Scientist: A leucine near the C terminus of our target, the bacterial glycine cleavage system H protein, lies against both helices of this minibinder.

The target is: MTAATAISRRNRTLRLTARAHYSGMSQLRFSGAHVWVRIDDDVAVLGLSEYLQDQMGEITSLNLPDLGDVLRAKGRMGHVESDEASSPLEAPVSGEVVDVNPDVLENPDLVNAEPYGSGWLVKVRLEDRGELDDLISEEEYAELTTEV

The starting binder is: SRLKRELFALHTLFIAEPIGLLAEAVRKIKAKGVSKEEKQEAIAEHHEKMKALREATQKGREAIIEANA

A model of the two together, with the target as the first chain:
Amino acid sequence: MTAATAISRRNRTLRLTARAHYSGMSQLRFSGAHVWVRIDDDVAVLGLSEYLQDQMGEITSLNLPDLGDVLRAKGRMGHVESDEASSPLEAPVSGEVVDVNPDVLENPDLVNAEPYGSGWLVKVRLEDRGELDDLISEEEYAELTTEV
Amino acid sequence: SRLKRELFALHTLFIAEPIGLLAEAVRKIKAKGVSKEEKQEAIAEHHEKMKALREATQKGREAIIEANA
Repeated sequence: MTAATAISRRNRTLRLTARAHYSGMSQLRFSGAHVWVRIDDDVAVLGLSEYLQDQMGEITSLNLPDLGDVLRAKGRMGHVESDEASSPLEAPVSGEVVDVNPDVLENPDLVNAEPYGSGWLVKVRLEDRGELDDLISEEEYAELTTEV
Repeated sequence: SRLKRELFALHTLFIAEPIGLLAEAVRKIKAKGVSKEEKQEAIAEHHEKMKALREATQKGREAIIEANA
């Protein structure tokens, strides 16, 4: 196997991995409170949408739930503050908090920079997968948030 | 300052009211038995409400700035 063949095979593997990662993000669902949900097995990753972080301006502070807290769909789970506004955070799904992003607590502007990536907020072990049916698709969310 | 506090309060309201509007639109879109035409009407209604809200917010911002000039 030549070095060129080995490099080509490695690049194909990297593209497949990147496509799978983007495919996972393309399965995002959204609440009516601008909270996105990405499912990884029985765990939901929650964050603020690109739209809401843009409307908020530079985010300066976050109050998030603690590990072990139990969230209820449509219940309050904290708040976000920017230099221009404040907003409550509403849980899109019910379940127990199993992870809280320490990076956004230390550097809240990660929510502005990478809302769907390193700007995630909490991870919740799902209590009721049926609640996902109340969420809208990324396409539906885009239609509602696009200015015409 | 008074200017900063008033603009912060107005912007906070502009975040809160759109959340209520979006939640209402989502309920209509996810309603059992909703037709494609009813979904389109809910989306169009949402855009009209958001446009009115943005216009009102902009006028409010201008008034706050003028009152504090």

Colleague: The structures and effects we discuss come from a structural model, so they are plausible predictions that no measurement has confirmed.

Scientist: Is changing the binder's isoleucine 43 to methionine a gain or a loss?

Colleague: A predicted wash. On helix 2, Met43 keeps the packing against target Glu143 and Leu144 and also reaches Glu140, without evident benefit. The starting design remains the current lead.

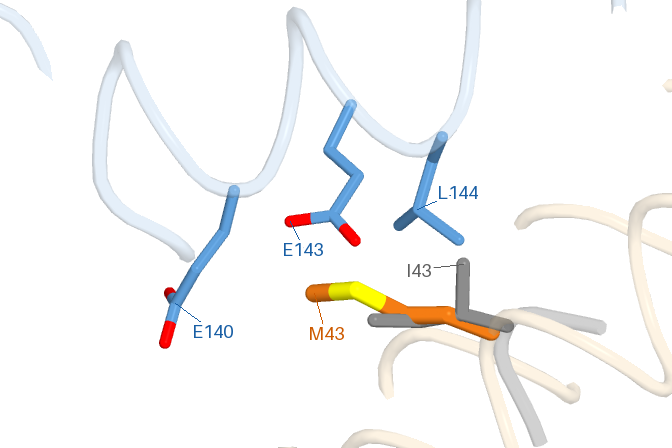
Isoleucine 43 (gray) to methionine (orange), with target Glu140, Glu143 and Leu144 (blue). These views use one predicted model apiece and draw its polar contacts as dashes; the discussion ignores those that don't recur across predictions.

Scientist: How does isoleucine 29 to methionine change binding?

Colleague: It erodes predicted binding severely. Ile29, on helix 1, rests against target Leu144. The longer methionine may not fit, but this variant cannot be placed reliably on the target, so the cause is uncertain.

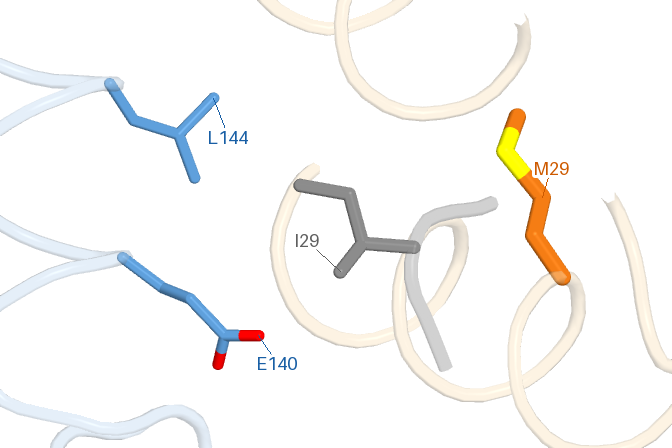
Isoleucine 29 to methionine, overlaid on the earlier pose, with target Glu140 and Leu144.

Scientist: With alanine 63 to glutamate, does the binder hold on any differently?

Colleague: Not really, as modelled. Neither residue makes lasting contact with the target from this end of helix 2.

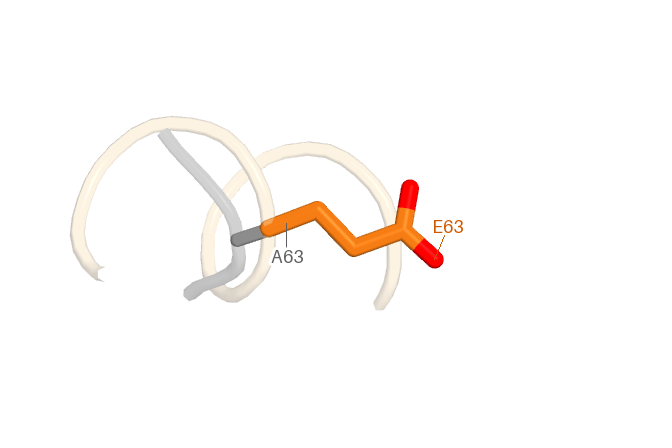
Alanine 63 to glutamate, with no target residue close enough to show.

Scientist: Is complex formation favoured by isoleucine 15 to methionine?

Colleague: It is predicted to be unaffected. Both hydrophobic side chains reach from helix 1 to target Leu52, Gln55 and Met56.

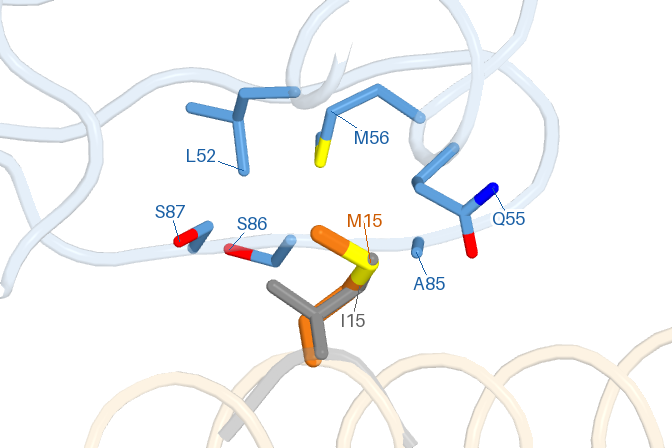
Isoleucine 15 to methionine, with target Leu52, Gln55 and Met56.

Scientist: Is isoleucine 15 to arginine a gain or a loss?

Colleague: Seemingly neither, by prediction. Arg15 leaves target Leu52, touches Met56 and Ala85, and hydrogen-bonds to Gln55's backbone. Binder Ala23 gains a backbone bond to target Gly32, but binder His11 loses its Gln55 bond and its packing, so the changes may cancel.

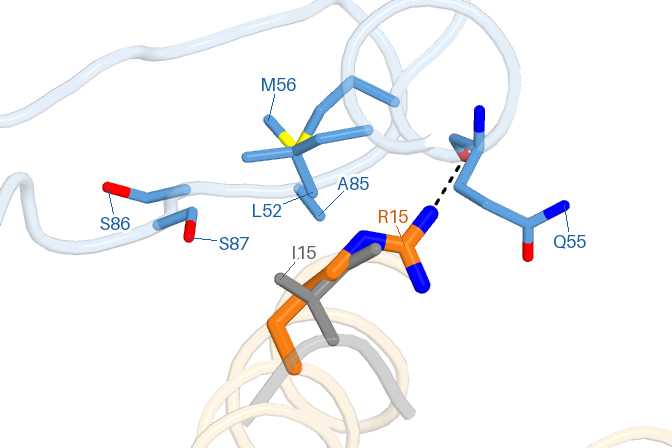
Isoleucine 15 to arginine, with target Gln55, Met56 and Ala85.

Scientist: Briefly, what does histidine 11 to tryptophan do?

Colleague: It leaves predicted binding as is. This larger helix 1 ring still lies against target Glu84 and Ala85 and bonds to Gln55's backbone. The bond to Glu84's backbone goes, as does some packing elsewhere.

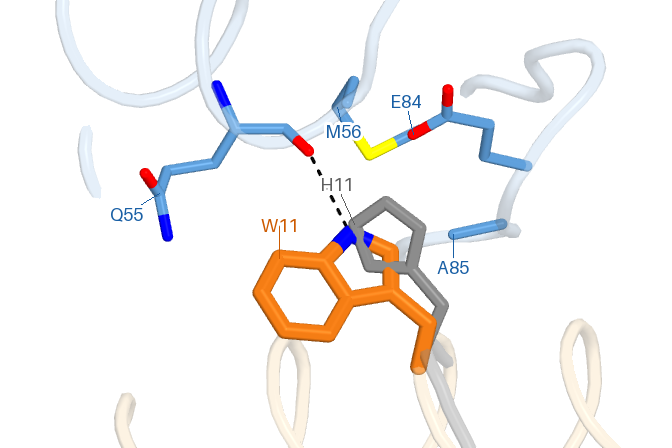
Histidine 11 to tryptophan, with target Gln55, Glu84 and Ala85.

Scientist: Does leucine 22 to asparagine alter the binder's hold?

Colleague: Yes, it is predicted to hold on far better. Leu22, on helix 1, only packs against target Gly32, His34 and Leu144. Asn22 hydrogen-bonds to Gly32's backbone and to His34. Satisfying those polar groups probably outweighs the packing lost at binder Val26, Ile29 and Ile43. This variant becomes the current lead.

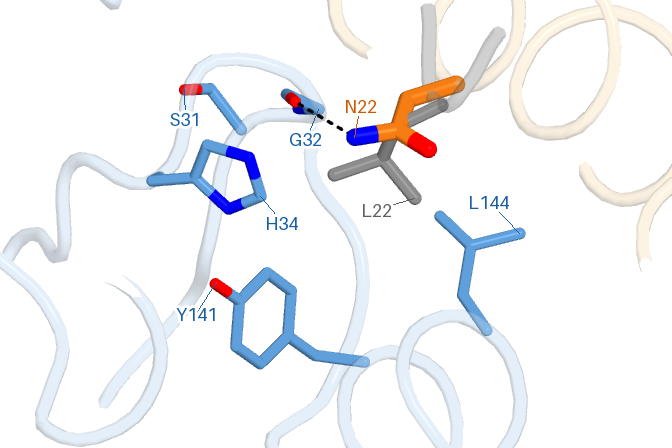
Leucine 22 to asparagine, with target Gly32, His34 and Leu144.

Scientist: Does glutamate 38 to glutamine favour or disfavour the complex?

Colleague: Neither, as computed. The replacement removes a charge from helix 2, where neither residue steadily engages the target.

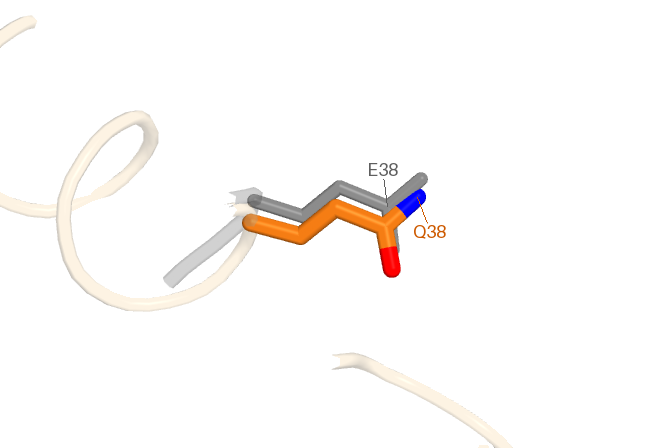
Glutamate 38 to glutamine, with no target residue near enough to draw.

Scientist: Would you call lysine 30 to arginine a gain or a loss?

Colleague: A wash, in the model. Both reach from helix 1 to bond with the backbone of target Asp133 and Leu135. Arginine adds packing against Leu135 but sits near target Arg29, whose like charge may offset that.

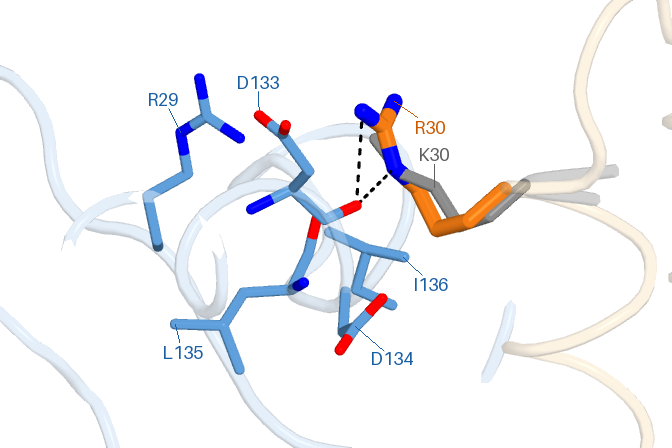
Lysine 30 to arginine, with target Arg29, Asp133 and Leu135.

Scientist: How does arginine 54 to lysine affect binding?

Colleague: Predicted binding stays about level. On helix 2, Arg54 leans on target Glu147 and bonds to Val148's backbone. Lys54 forms a salt bridge with Glu147 instead, while binder His47 loses its bond to target Thr146, apparently an even trade.

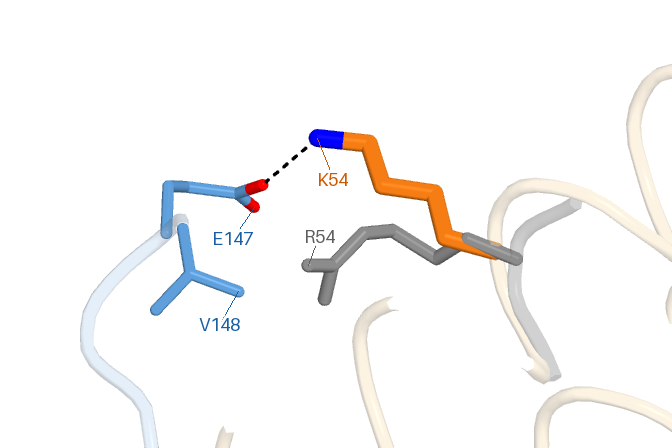
Arginine 54 to lysine, with target Glu147 and Val148.

Scientist: If we change histidine 11 to tyrosine, is the hold any different?

Colleague: It is expected to be much as before. Like tryptophan, tyrosine gives up the bond to target Glu84's backbone but keeps the Gln55 bond and the packing against Glu84 and Ala85. Various aromatic rings seem to serve.

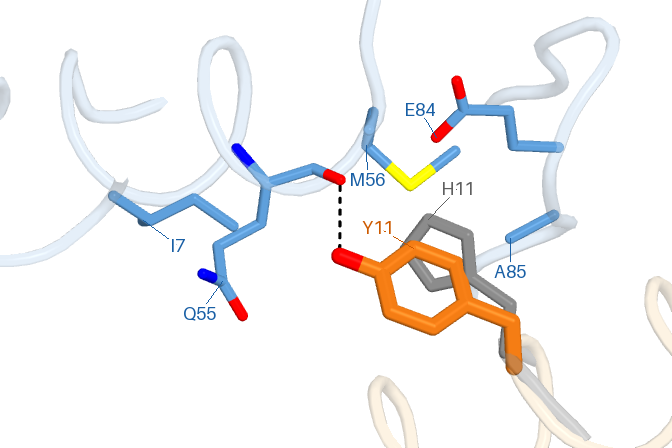
Histidine 11 to tyrosine, with target Gln55, Glu84 and Ala85.

Scientist: Is the complex favoured or disfavoured by isoleucine 15 to lysine?

Colleague: Disfavoured, by prediction. In the current lead, Ile15 touches target Met56. Lys15 adds Ala85, Ser87 and a bond to Gln55's backbone, while binder His11 loses its own Gln55 bond and its packing. Arginine disturbs His11 similarly in the starting design without penalty, so these contacts don't fully explain the drop.

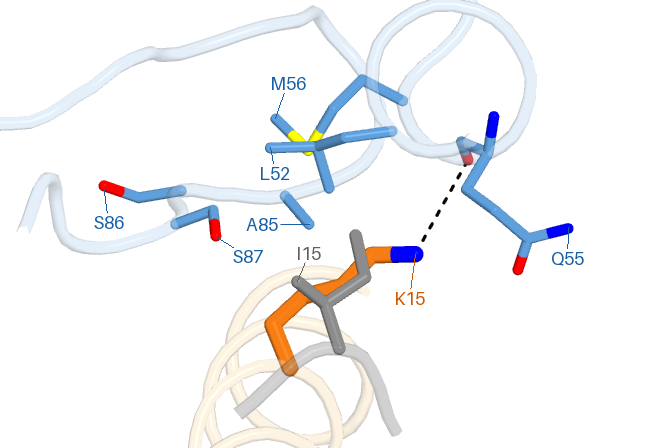
Isoleucine 15 to lysine, with target Gln55, Met56, Ala85 and Ser87.

Scientist: Gain or loss for isoleucine 29 to valine?

Colleague: Neither is predicted. Ile29 now only grazes target Ile136 and Glu140. Valine makes no lasting contact, and binder Lys39 loses its salt bridge to Glu140. Shortening may be easier to accommodate here than lengthening, though the methionine result comes from an earlier lead.

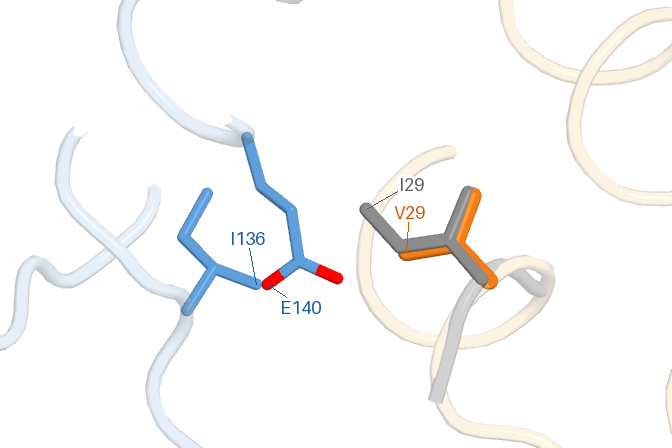
Isoleucine 29 to valine, with target Ile136 and Glu140.

Scientist: Explain how proline 18 to methionine changes binding.

Colleague: It boosts predicted binding. Pro18 has no stable contact, whereas Met18 packs against target Tyr51 and Gln55. Binder His11 gains a hydrogen bond to target Glu84, and binder Ala23 a backbone bond to target Gly32. Binder Asn22 trades its bond to target His34 for packing, and some packing on target Gly32 and Ser86 goes. The new nonpolar contact probably helps, and removing proline may relax helix 1. The current lead now carries Met18 and Asn22.

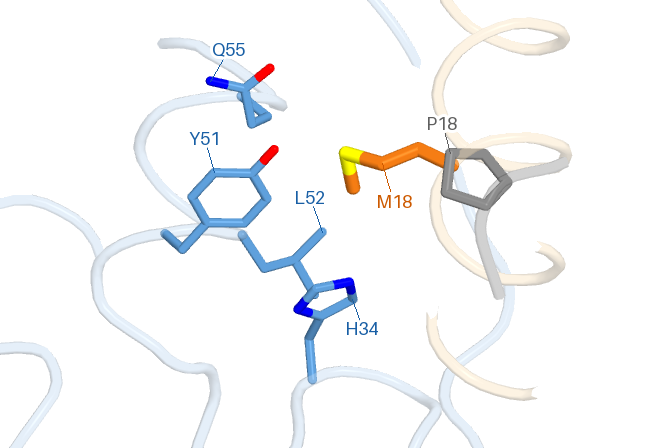
Proline 18 to methionine, with target Tyr51 and Gln55.

Scientist: Does the binder hold differently with threonine 12 to alanine?

Colleague: Not really, as modelled. Thr12, on helix 1, bonds to target Ser86's backbone, while alanine merely brushes Ala85 and Ser86. That bond appears dispensable.

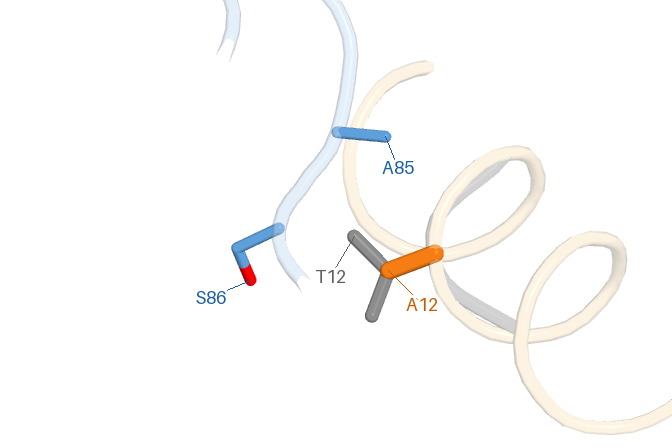
Threonine 12 to alanine, with target Ala85 and Ser86.

Scientist: Does arginine 54 to glutamine favour complex formation?

Colleague: Predicted formation is essentially unaffected. Arg54 now hydrogen-bonds to target Tyr51 and Gln55 and pairs with Glu147, whereas glutamine scarcely reaches Glu147. Such polar contacts may net little because water competes for them.

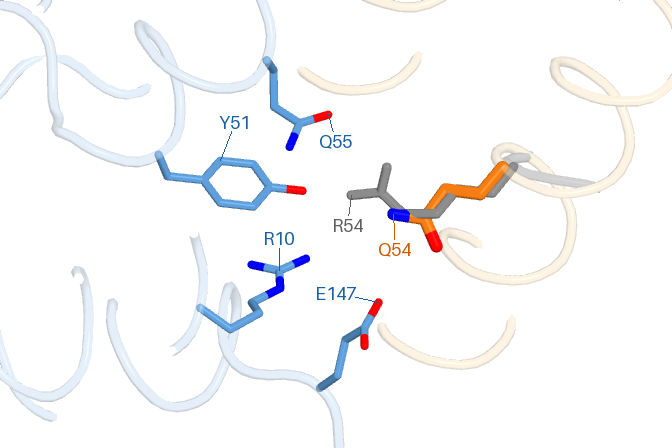
Arginine 54 to glutamine, with target Tyr51, Gln55 and Glu147.

Scientist: Is phenylalanine 8 to glutamate a gain or a loss?

Colleague: A computed wash. Phe8, on helix 1, spreads over target Glu81 and Asp83 through Ser86, while glutamate touches only Glu84. The contacts don't explain why a negative charge is tolerated beside this acidic patch.

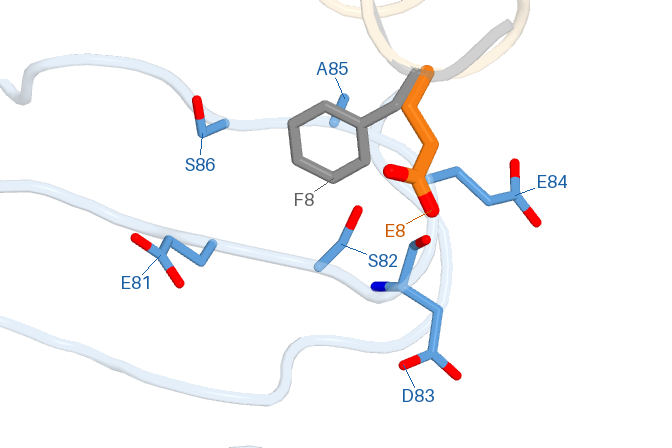
Phenylalanine 8 to glutamate, with target Glu81 through Ser86.

Scientist: Which design comes out best overall?

Colleague: The one combining leucine 22 to asparagine with proline 18 to methionine. It is predicted to bind far better than the start, with a confidently modelled interface.

Its sequence is: SRLKRELFALHTLFIAEMIGLNAEAVRKIKAKGVSKEEKQEAIAEHHEKMKALREATQKGREAIIEANA

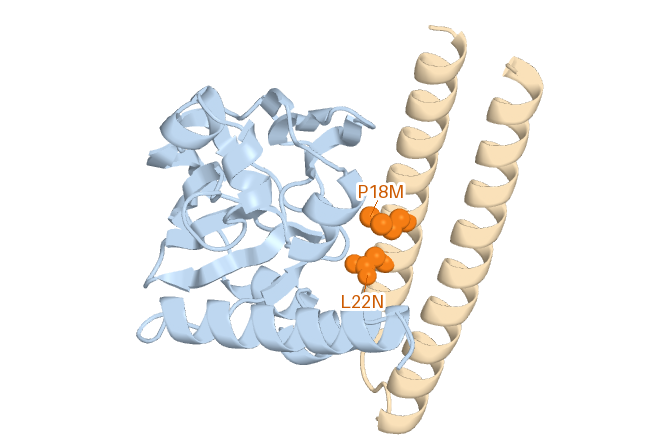
The final complex, with the target pale blue, the binder pale orange, and binder Met18 and Asn22 as orange spheres.

Scientist: So what does this target want from a binder?

Colleague: The predictions favour a small polar amide at binder position 22, bonding to target Gly32's backbone, and a flexible hydrophobic side chain at 18, against target Tyr51 and Gln55. Around these, the modelled interface uses an aromatic hydrogen bonder at 11, a long basic residue at 30, and Ile29, Ile43 and His46 enclosing target Leu144. Position 15 accepts isoleucine, methionine or arginine, while 8, 12 and 54 each tolerate losing contacts. The predictions argue against methionine at 29 and lysine at 15, and against keeping leucine at 22 or proline at 18.